The target was a putative pterin-4-alpha-carbinolamine dehydratase from Micrococcales.

Target sequence: MPAPDVLTTEQVHSNLTALPQWRYGLGALRTVLKCESSASALALFSTIGALAQEANHHPDVDWRYDTLFITLTSHDAGSKVTTRDAALARSISAEALNAGATARPELLRTVEIALDTDDVEAISETWRTALGYKRQGDGSLTDPFGRGPALWFQETTTPNVNRFHLDVTVPYSESAPILATLAGGGAALDDGAAPSFVVATDTQGNRLCICTEHDREVD

Starting nanobody, numbered sequentially along the chain: QVQLVESGGGLVQAGGSLRLSCAASGRTSGIRRAGWFRRAPGKEREFVATINLYFGSTFYTDSVKGRFTISRDHAKNTVSLQMNSLRPEDTAVYYCAASRGHGGASLEEGYKYWGQGTRVTVSA

Predicted structure:
């Protein structure tokens, strides 16, 4: 079987030492590039497009005025980070620097939705159909275009009153400031699974998770 | 690497109780859920119970609801299965399983790490 050029978690982190603009999480490298103007963002986007064509490897790009949100993952490798992703990230970083763009990876957030149920098979098709998602082998539902948040079914015999909760993945370096702000605003924090994630409960009892990729490993 | 080791299996009379334990070692930070599966003689391995290590929520197969309790101890890095009111049909090799990531908690495909199993025999 031809092995994809998938990087192990350790290899991804090794590559990130030379890619301070990028963050790793949920099978992808991500960055936010703020340009000096909308025109500068468009020019950088065009340069990124040329790099992608030459490499025959394409990022997901979301252009918002003077800002580019960029995601690199290899869909043919099961949406994992490969040497192709790391190589393109290096090229994009170099061109962003030449263009005078500022990396803002602290702005990255990735959301996943969890739904408590005691019978996944009873409800899964409704959500798959309504969302237009595909079912993964583990029963989760994902957007085939990677634009919307994944939906996970949290199997439980004692569903929470609020059956939904959000998992918010943040860059590891940002987790402590975010958690401090949440606690200062009155959220109760359960850090029993830190540093991987912290359960926060707001003052009305709604729960969410602040998650990081620190200590997560892809096998 | 995560290694899982089950203990607590044995021979017990119907109506009796056993407590299984699963000790995890290696890089255990970030494990999101742990579960128990079992394989009876001549049958496929089947789901028994699971616990979300973040929220503490639990899920059980119908045949064990009310009799089995899965629990966690973060300080000891262990997950336990208290099995009460045991029946001969509970006779099986019991496997501990764990996952860092995404997946249905009652599906084998949702678990990456597996123990070698501990045998439970329930005599009539």
């Amino acid at each position: 079987m031809p092995a994809p050029d998938v990087l192990t978690t350790e290899q991804v982190h090794s590559n990130l030492t030379a890619l301070p603009q990028w963050r790793y999480g949920l099978g992808a490298l991500r960055t936010v590039l703020k340009c000096e103007s909308s025109a500068s963002a468009l020019a950088l986007f065009s340069t990124i497009g040329a790099l992608a064509q030459e490499a025959n490897h394409h990022p997901d790009v979301d252009w918002r005025y003077d800002t580019l949100f960029i995601t690199l993952t290899s869909h043919d490798a099961g949406s994992k980070v490969t040497t192709r992703d790391a190589a393109l990230a290096r090229s994009i970083s170099a061109e962003a620097l030449n263009a005078g763009a500022t990396a803002r990876p602290e702005l990255l957030r990735t959301v996943e939705i969890a739904l408590d149920t005691d019978d996944v098979e009873a409800i899964s098709e409704t959500w798959r159909t309504a969302l237009g998602y595909k079912r993964q082998g583990d029963g989760s539902l994902t957007d085939p275009f990677g634009r919307g948040p994944a939906l996970w079914f949290q199997e439980t015999t004692t569903p929470n009153v609020n059956r939904f909760h959000l998992d918010v993945t943040v860059p590891y370096s940002e987790s402590a400031p975010i958690l401090a702000t949440l606690a200062g605003g009155g959220a109760a924090l359960d850090d029993g699974a830190a540093p991987s994630f912290v359960v926060a409960t707001d003052t009305q009892g709604n729960r969410l998770c602040i998650c990081t990729e620190h200590d997560r490993e892809v096998d | 690497q995560v290694q899982l080791v089950e203990s607590g299996g044995g021979l017990v009379q119907a109506g009796g109780s056993l407590r299984l334990s699963c000790a995890a070692s290696g890089r255990t930070s970030g494990i999101r859920r742990a579960g128990w599966f079992r394989r009876a003689p001549g049958k496929e391995r089947e789901f028994v119970a699971t616990i979300n290590l973040y929220f503490g929520s639990t899920f059980y197969t119908d045949s064990v609801k009310g009799r089995f309790t899965i629990s966690r101890d973060h300080a000891k890095n262990t997950v336990s299965l208290q099995m009460n009111s045991l029946r001969p049909e509970d006779t099986a090799v019991y496997y501990c399983a764990a996952s860092r990531g995404h997946g249905g908690a009652s599906l084998e495909e949702g678990y990456k790490y597996w123990g070698q199993g501990t045998r439970v025999t329930v005599s009539a």

All structures and outcomes here were computed, not measured by experiment.

Trial 1 changed the binder's tyrosine 54 to arginine, histidine 102 to lysine and alanine 105 to glycine. Against the starting design, the first parent, the predicted binding outcome was a wash. Arg54 in CDR2 gained a salt bridge to target Asp167, and Lys102 in CDR3 turned a hydrogen bond with target Glu112 into another. Possibly offsetting these, Lys102 sat near the target's positive Arg216, and Gly105 lost alanine's packing against target Glu155.

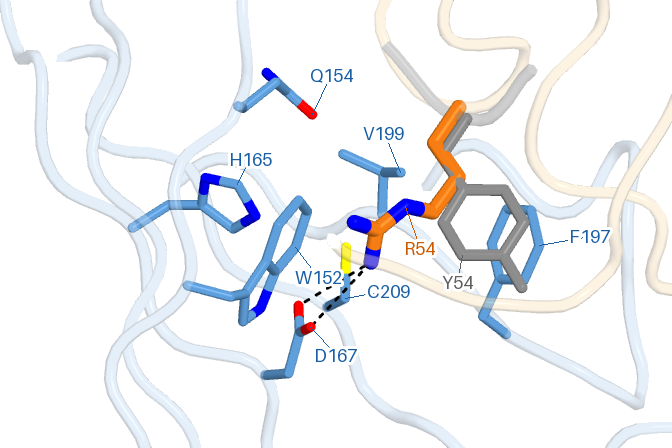
Tyrosine 54 to arginine, with the old side chain gray, the new one orange, and target residues including Asp167 and Phe197 blue. The close-ups each come from a single predicted structure, whose polar contacts are dashed; the text follows the consensus of the predictions, so the two can differ.

Trial 2 put histidine 102 to arginine and glycine 103 to tyrosine on the binder; predicted affinity decreased. The variant could not be placed reliably. Both original residues lay by target Trp152, so two larger side chains may have crowded that spot.

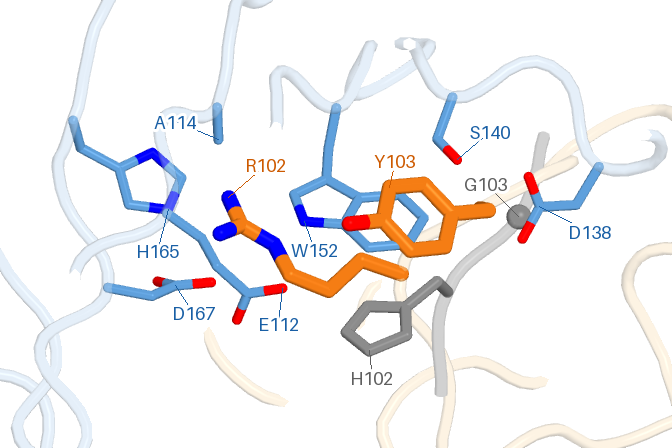
Histidine 102 to arginine and glycine 103 to tyrosine, overlaid on the parent's pose near target Glu112, Asp138 and Trp152.

Trial 3, serine 57 to aspartate in CDR2, was a probable improvement and became the parent. Serine had only grazed target Gln154 and Thr156, whereas aspartate hydrogen-bonded to both. Those bonds apparently outweighed repulsion from the target's nearby Asp116.

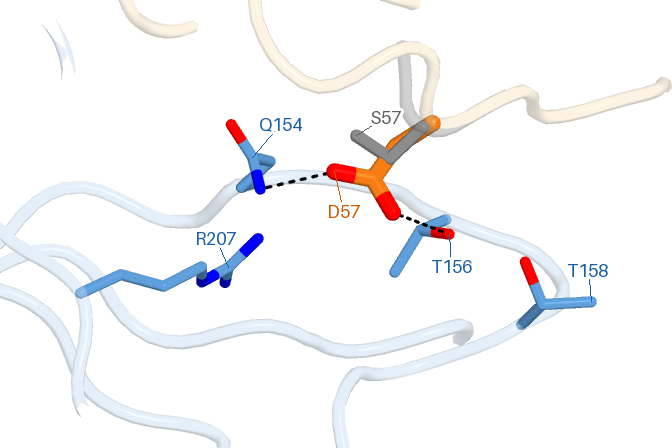
Serine 57 to aspartate, beside target Gln154 and Thr156.

For trial 4, phenylalanine 59 to histidine in CDR2, the predicted binding outcome was a large loss. Phenylalanine had rested against target Asp118, Glu155 and Thr156, and the variant had no dependable pose. The smaller, more polar ring probably could not replace that packing.

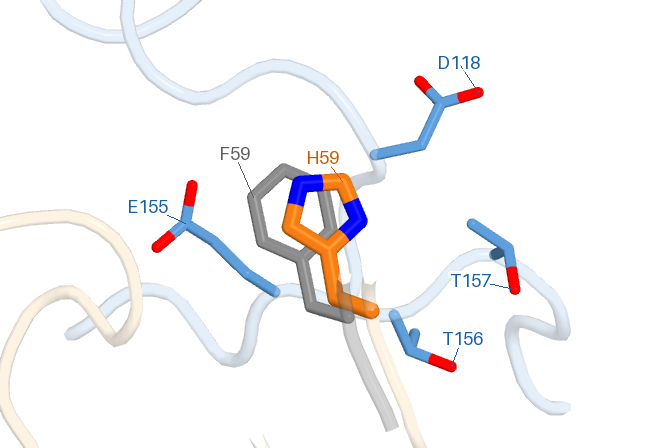
Phenylalanine 59 to histidine, beside target Asp118, Glu155 and Thr156.

Trial 5 combined aspartate 57 to asparagine, arginine 100 to phenylalanine and glycine 101 to arginine; modelled affinity fell sharply. In the parent, Arg100 had hydrogen-bonded to the backbone of target Asp215, which a phenylalanine side chain cannot do. With no trustworthy structure, however, the cause stayed unclear.

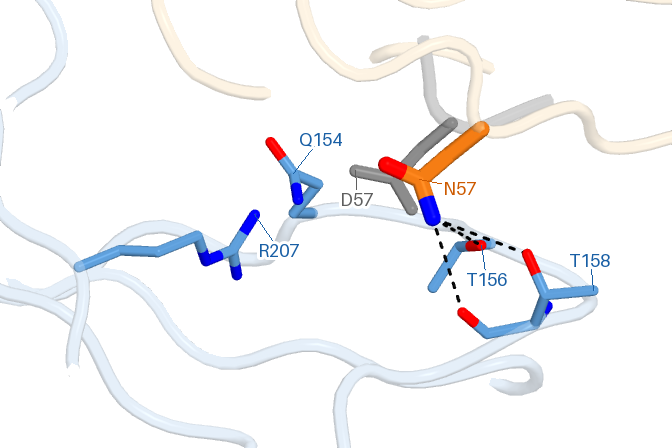
Aspartate 57 to asparagine, near target Gln154 and Thr156.

Trial 6, serine 106 to histidine and lysine 112 to aspartate in CDR3, was a predicted improvement, and both were kept. His106 preserved serine's hydrogen bonds to target Glu155 and added packing against it, while binder position 112 shifted from target Asp219 to Val218. The ring's extra surface may have helped, but neither substitution was tested alone.

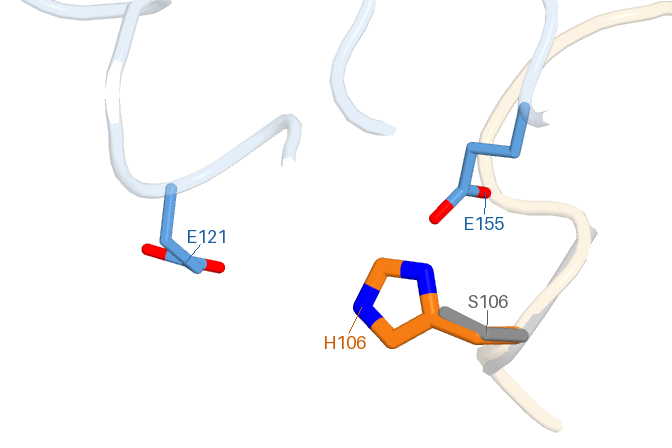
Serine 106 to histidine, with target Glu121 and Glu155.

Trial 7 tried aspartate 57 to asparagine, glycine 101 to arginine and histidine 102 to lysine. Compared with the new parent, the computed outcome was a loss. Lys102 formed salt bridges with target Glu112 and Asp167, but faced the like charge of target Arg216, to which histidine had hydrogen-bonded. Asn57 lost the hydrogen bond to target Thr156, and Arg101 found no lasting partner.

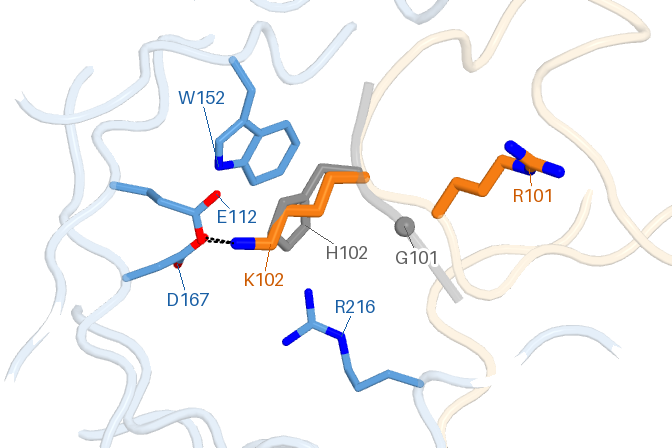
Histidine 102 to lysine and glycine 101 to arginine, with target Glu112, Asp167 and Arg216.

Trial 8 carried asparagine 52 to aspartate, aspartate 57 to asparagine and histidine 102 to lysine; expected affinity dropped below the parent's. Lys102 made the same salt bridges, but CDR2 lost hydrogen bonds from position 52 to target Gln154 and from 57 to target Thr156. The new charge pairs seemingly did not cover the cost.

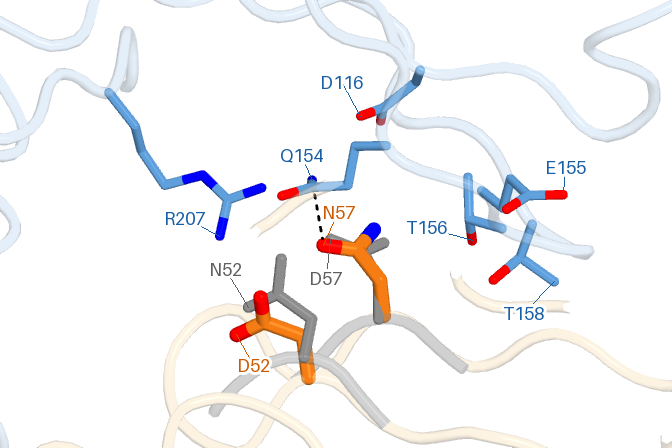
Aspartate 57 to asparagine and asparagine 52 to aspartate, near target Gln154 and Thr156.

Trial 9, histidine 102 to lysine, glycine 104 to leucine and alanine 105 to glycine, was a probable impairment. Leu104 added packing against target Val120, Gly139 and Glu155. However, Lys102 again sat close to target Arg216, and Gly105 gave up a packing methyl group, perhaps also loosening CDR3.

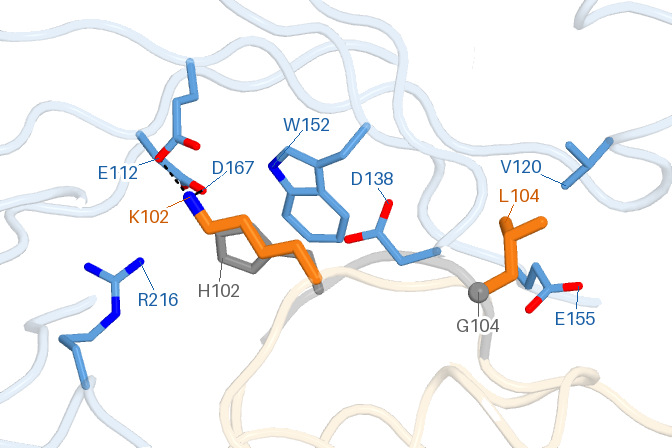
Histidine 102 to lysine and glycine 104 to leucine, with target Val120, Trp152 and Arg216.

For trial 10, asparagine 52 to aspartate, tyrosine 54 to arginine and glycine 104 to leucine, the predicted binding outcome was a gain, and all three were carried forward. Arg54 kept tyrosine's packing against target Phe197 and Cys209 while bridging to target Asp167, a plausible fit for a long chain with a charged tip. Leu104 reached target Val120 and Gly139, though Asp52 lost the hydrogen bond to target Gln154. Each had appeared in a set that was not kept, so the credit belonged to the combination.

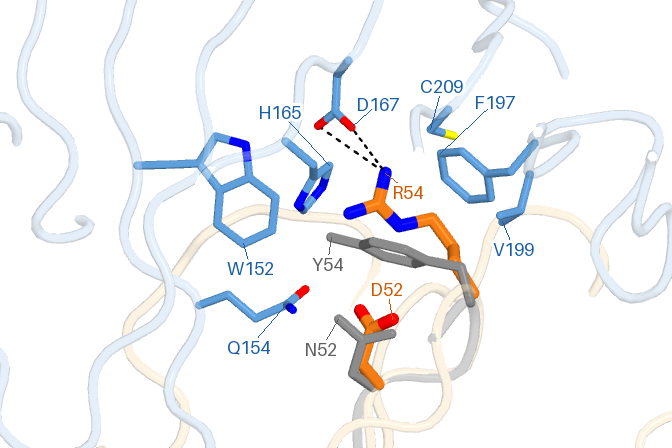
Tyrosine 54 to arginine and asparagine 52 to aspartate, with target Gln154, Asp167 and Phe197.

Trial 11 repeated aspartate 57 to asparagine, glycine 101 to arginine and histidine 102 to lysine; predicted affinity increased, making this the parent. Asn57 removed the negative charge beside target Asp116 and added hydrogen bonds to the target's Asn160 and Thr158 backbone. Lys102 paired with target Glu112 without the close approach to target Arg216, while Arg101 still made no steady contact. The same set had lost in trial 7. Perhaps Arg54, now engaging target Asp167, changed where the lysine settled.

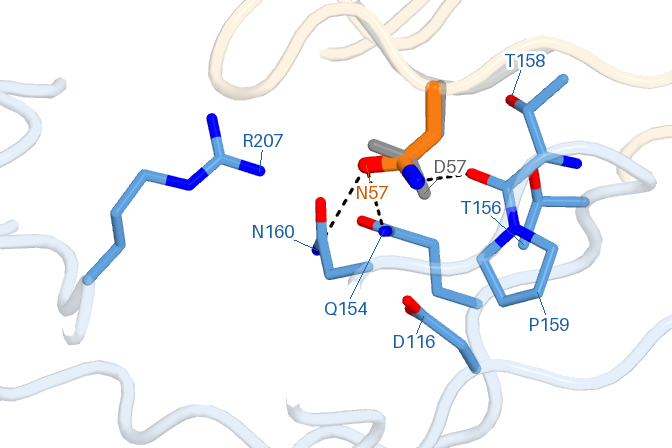
Aspartate 57 to asparagine, among target Asp116, Gln154, Thr158 and Asn160.

Trial 12, arginine 32 to glutamate in CDR1, was a predicted impairment. Glutamate turned repulsion from target Arg216 into a salt bridge, but surrendered arginine's bridge to target Asp167, and binder Arg54 lost its hydrogen bond to target His165. Although binder Lys102 picked up Asp167, the original arrangement appeared to be worth more.

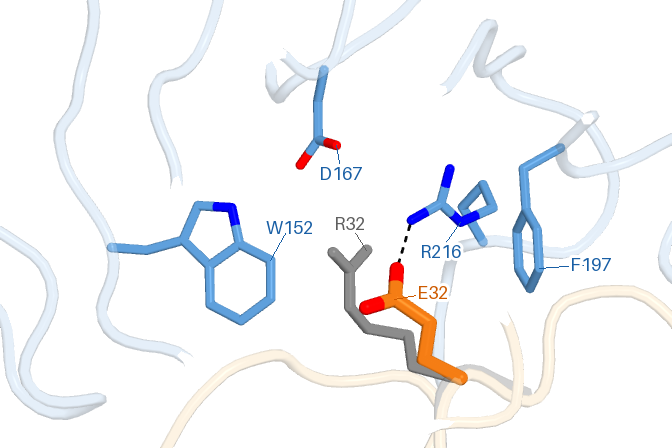
Arginine 32 to glutamate, near target Asp167, Phe197 and Arg216.

For trial 13, leucine 53 to arginine, phenylalanine 59 to tyrosine and arginine 100 to lysine, the computed outcome was a large loss. Arg53 and Tyr59 added hydrogen bonds to the target backbone at Gly192 and Asp118, respectively. Lys100, though, lost arginine's bonds to the backbone of target Asp215 and Glu217, and CDR1 lost contacts with target Ser196 and Asp215. A looser hold on these loops may have outweighed the additions.

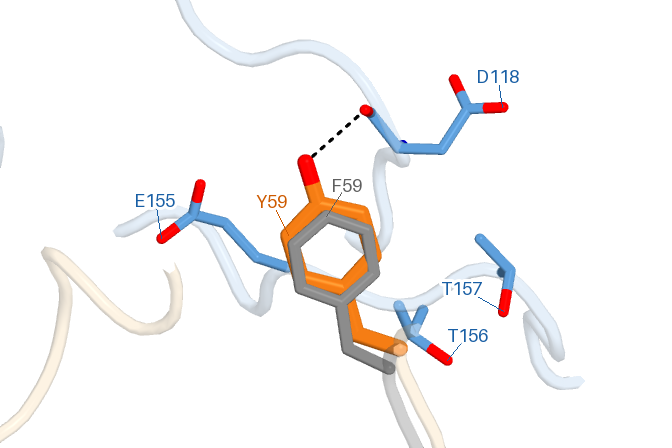
Phenylalanine 59 to tyrosine, beside target Asp118, Glu155 and Thr157.

Trial 14 introduced serine 29 to leucine, lysine 102 to methionine and tyrosine 113 to glutamine; modelled affinity fell far below the parent's. Leu29 in CDR1 lost the hydrogen bond to target Ser196. Met102 still lay against target Trp152 but could not pair with target Glu112, and binder position 113 had hardly touched the target anyway. Nonpolar packing was probably a poor exchange for these polar bonds.

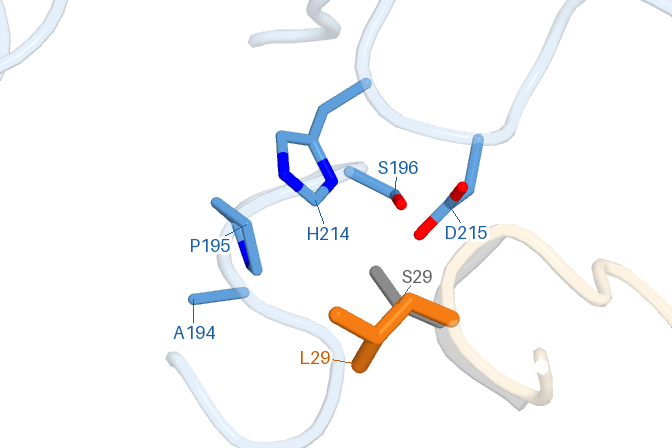
Serine 29 to leucine, by target Pro195, Ser196 and Asp215.

Trial 15, phenylalanine 59 to glutamine and arginine 100 to tyrosine, was a probable impairment. Gln59 no longer covered target Asp118 and Thr157. Tyr100 leaned on target Arg216 and Val218 but made none of arginine's hydrogen bonds to the target backbone. Either loss could have been responsible.

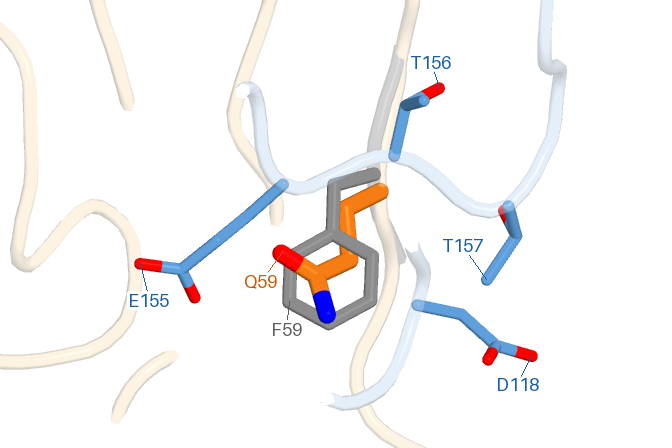
Phenylalanine 59 to glutamine, beside target Asp118, Thr156 and Thr157.

For trial 16, asparagine 57 to threonine, phenylalanine 59 to threonine and alanine 105 to asparagine, the predicted binding outcome was a loss. Thr57 dropped the bonds to target Thr158 and Asn160. Thr59 retained only target Glu155, which Asn105 contacted much as alanine had. Both threonines seemed too short to span this surface.

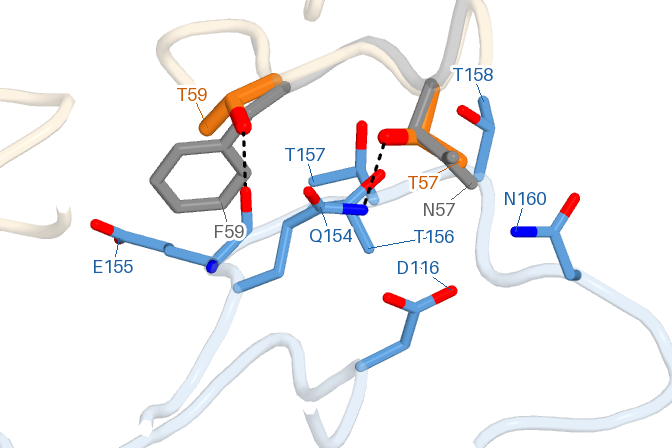
Asparagine 57 to threonine and phenylalanine 59 to threonine, with target Glu155, Thr158 and Asn160.

Trial 17 paired serine 29 to lysine with arginine 54 to lysine; expected affinity decreased steeply. Lys54 preserved arginine's contacts, including the bridge to target Asp167. Lys29 lost the hydrogen bond to target Ser196, as did its binder neighbor Gly30. That pointed toward position 29, although the pairing prevented a firm assignment.

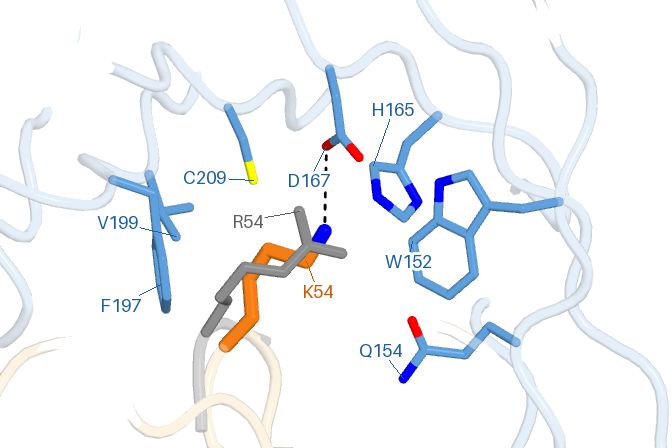
Arginine 54 to lysine, among target His165, Asp167 and Phe197.

The best design overall came from trial 11 and was predicted to bind far better than the start, with a confidently modelled interface. It carried Asp52, Arg54, Asn57, Arg101, Lys102, Leu104, His106 and Asp112.

Final sequence: QVQLVESGGGLVQAGGSLRLSCAASGRTSGIRRAGWFRRAPGKEREFVATIDLRFGNTFYTDSVKGRFTISRDHAKNTVSLQMNSLRPEDTAVYYCAASRRKGLAHLEEGYDYWGQGTRVTVSA

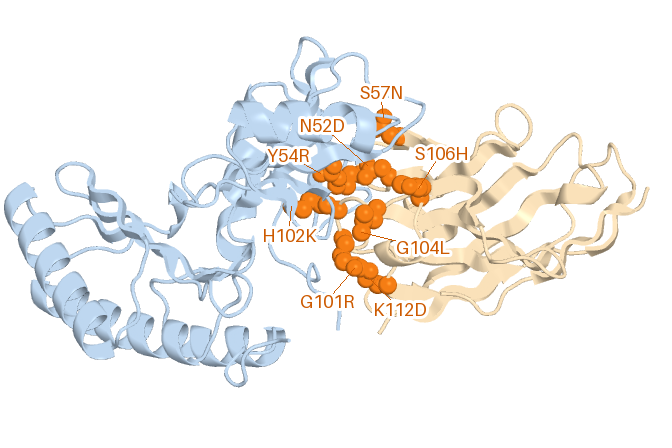
The final complex, with the target pale blue, the binder pale orange and side chains that differ from the start as orange spheres.

The predictions favored positive binder side chains facing the target's acidic strand residues: Arg32 and Arg54 at target Asp167 and, once Arg54 and its companion substitutions were present, Lys102 at target Glu112. Along the target's Gln154 to Asn160 stretch, they favored a hydrogen-bonding side chain at binder position 57, backbone bonds from Thr58, phenylalanine at 59, and Ala105 and His106 against target Glu155. Binder Phe55, never varied, supplied packing around target Val199 and Cys209. At the target's loops, the preferred binder residues were a small, polar Ser29 for target Ser196 and Arg100 for the backbone of target Asp215 and Glu217.

The predictions argued against reversing the charge at binder position 32 or replacing Phe59. Every variant that replaced Ser29 or Arg100 also lost, though always alongside other substitutions. Extra salt bridges did not guarantee a predicted gain, and the same substitutions could hurt one parent and help another.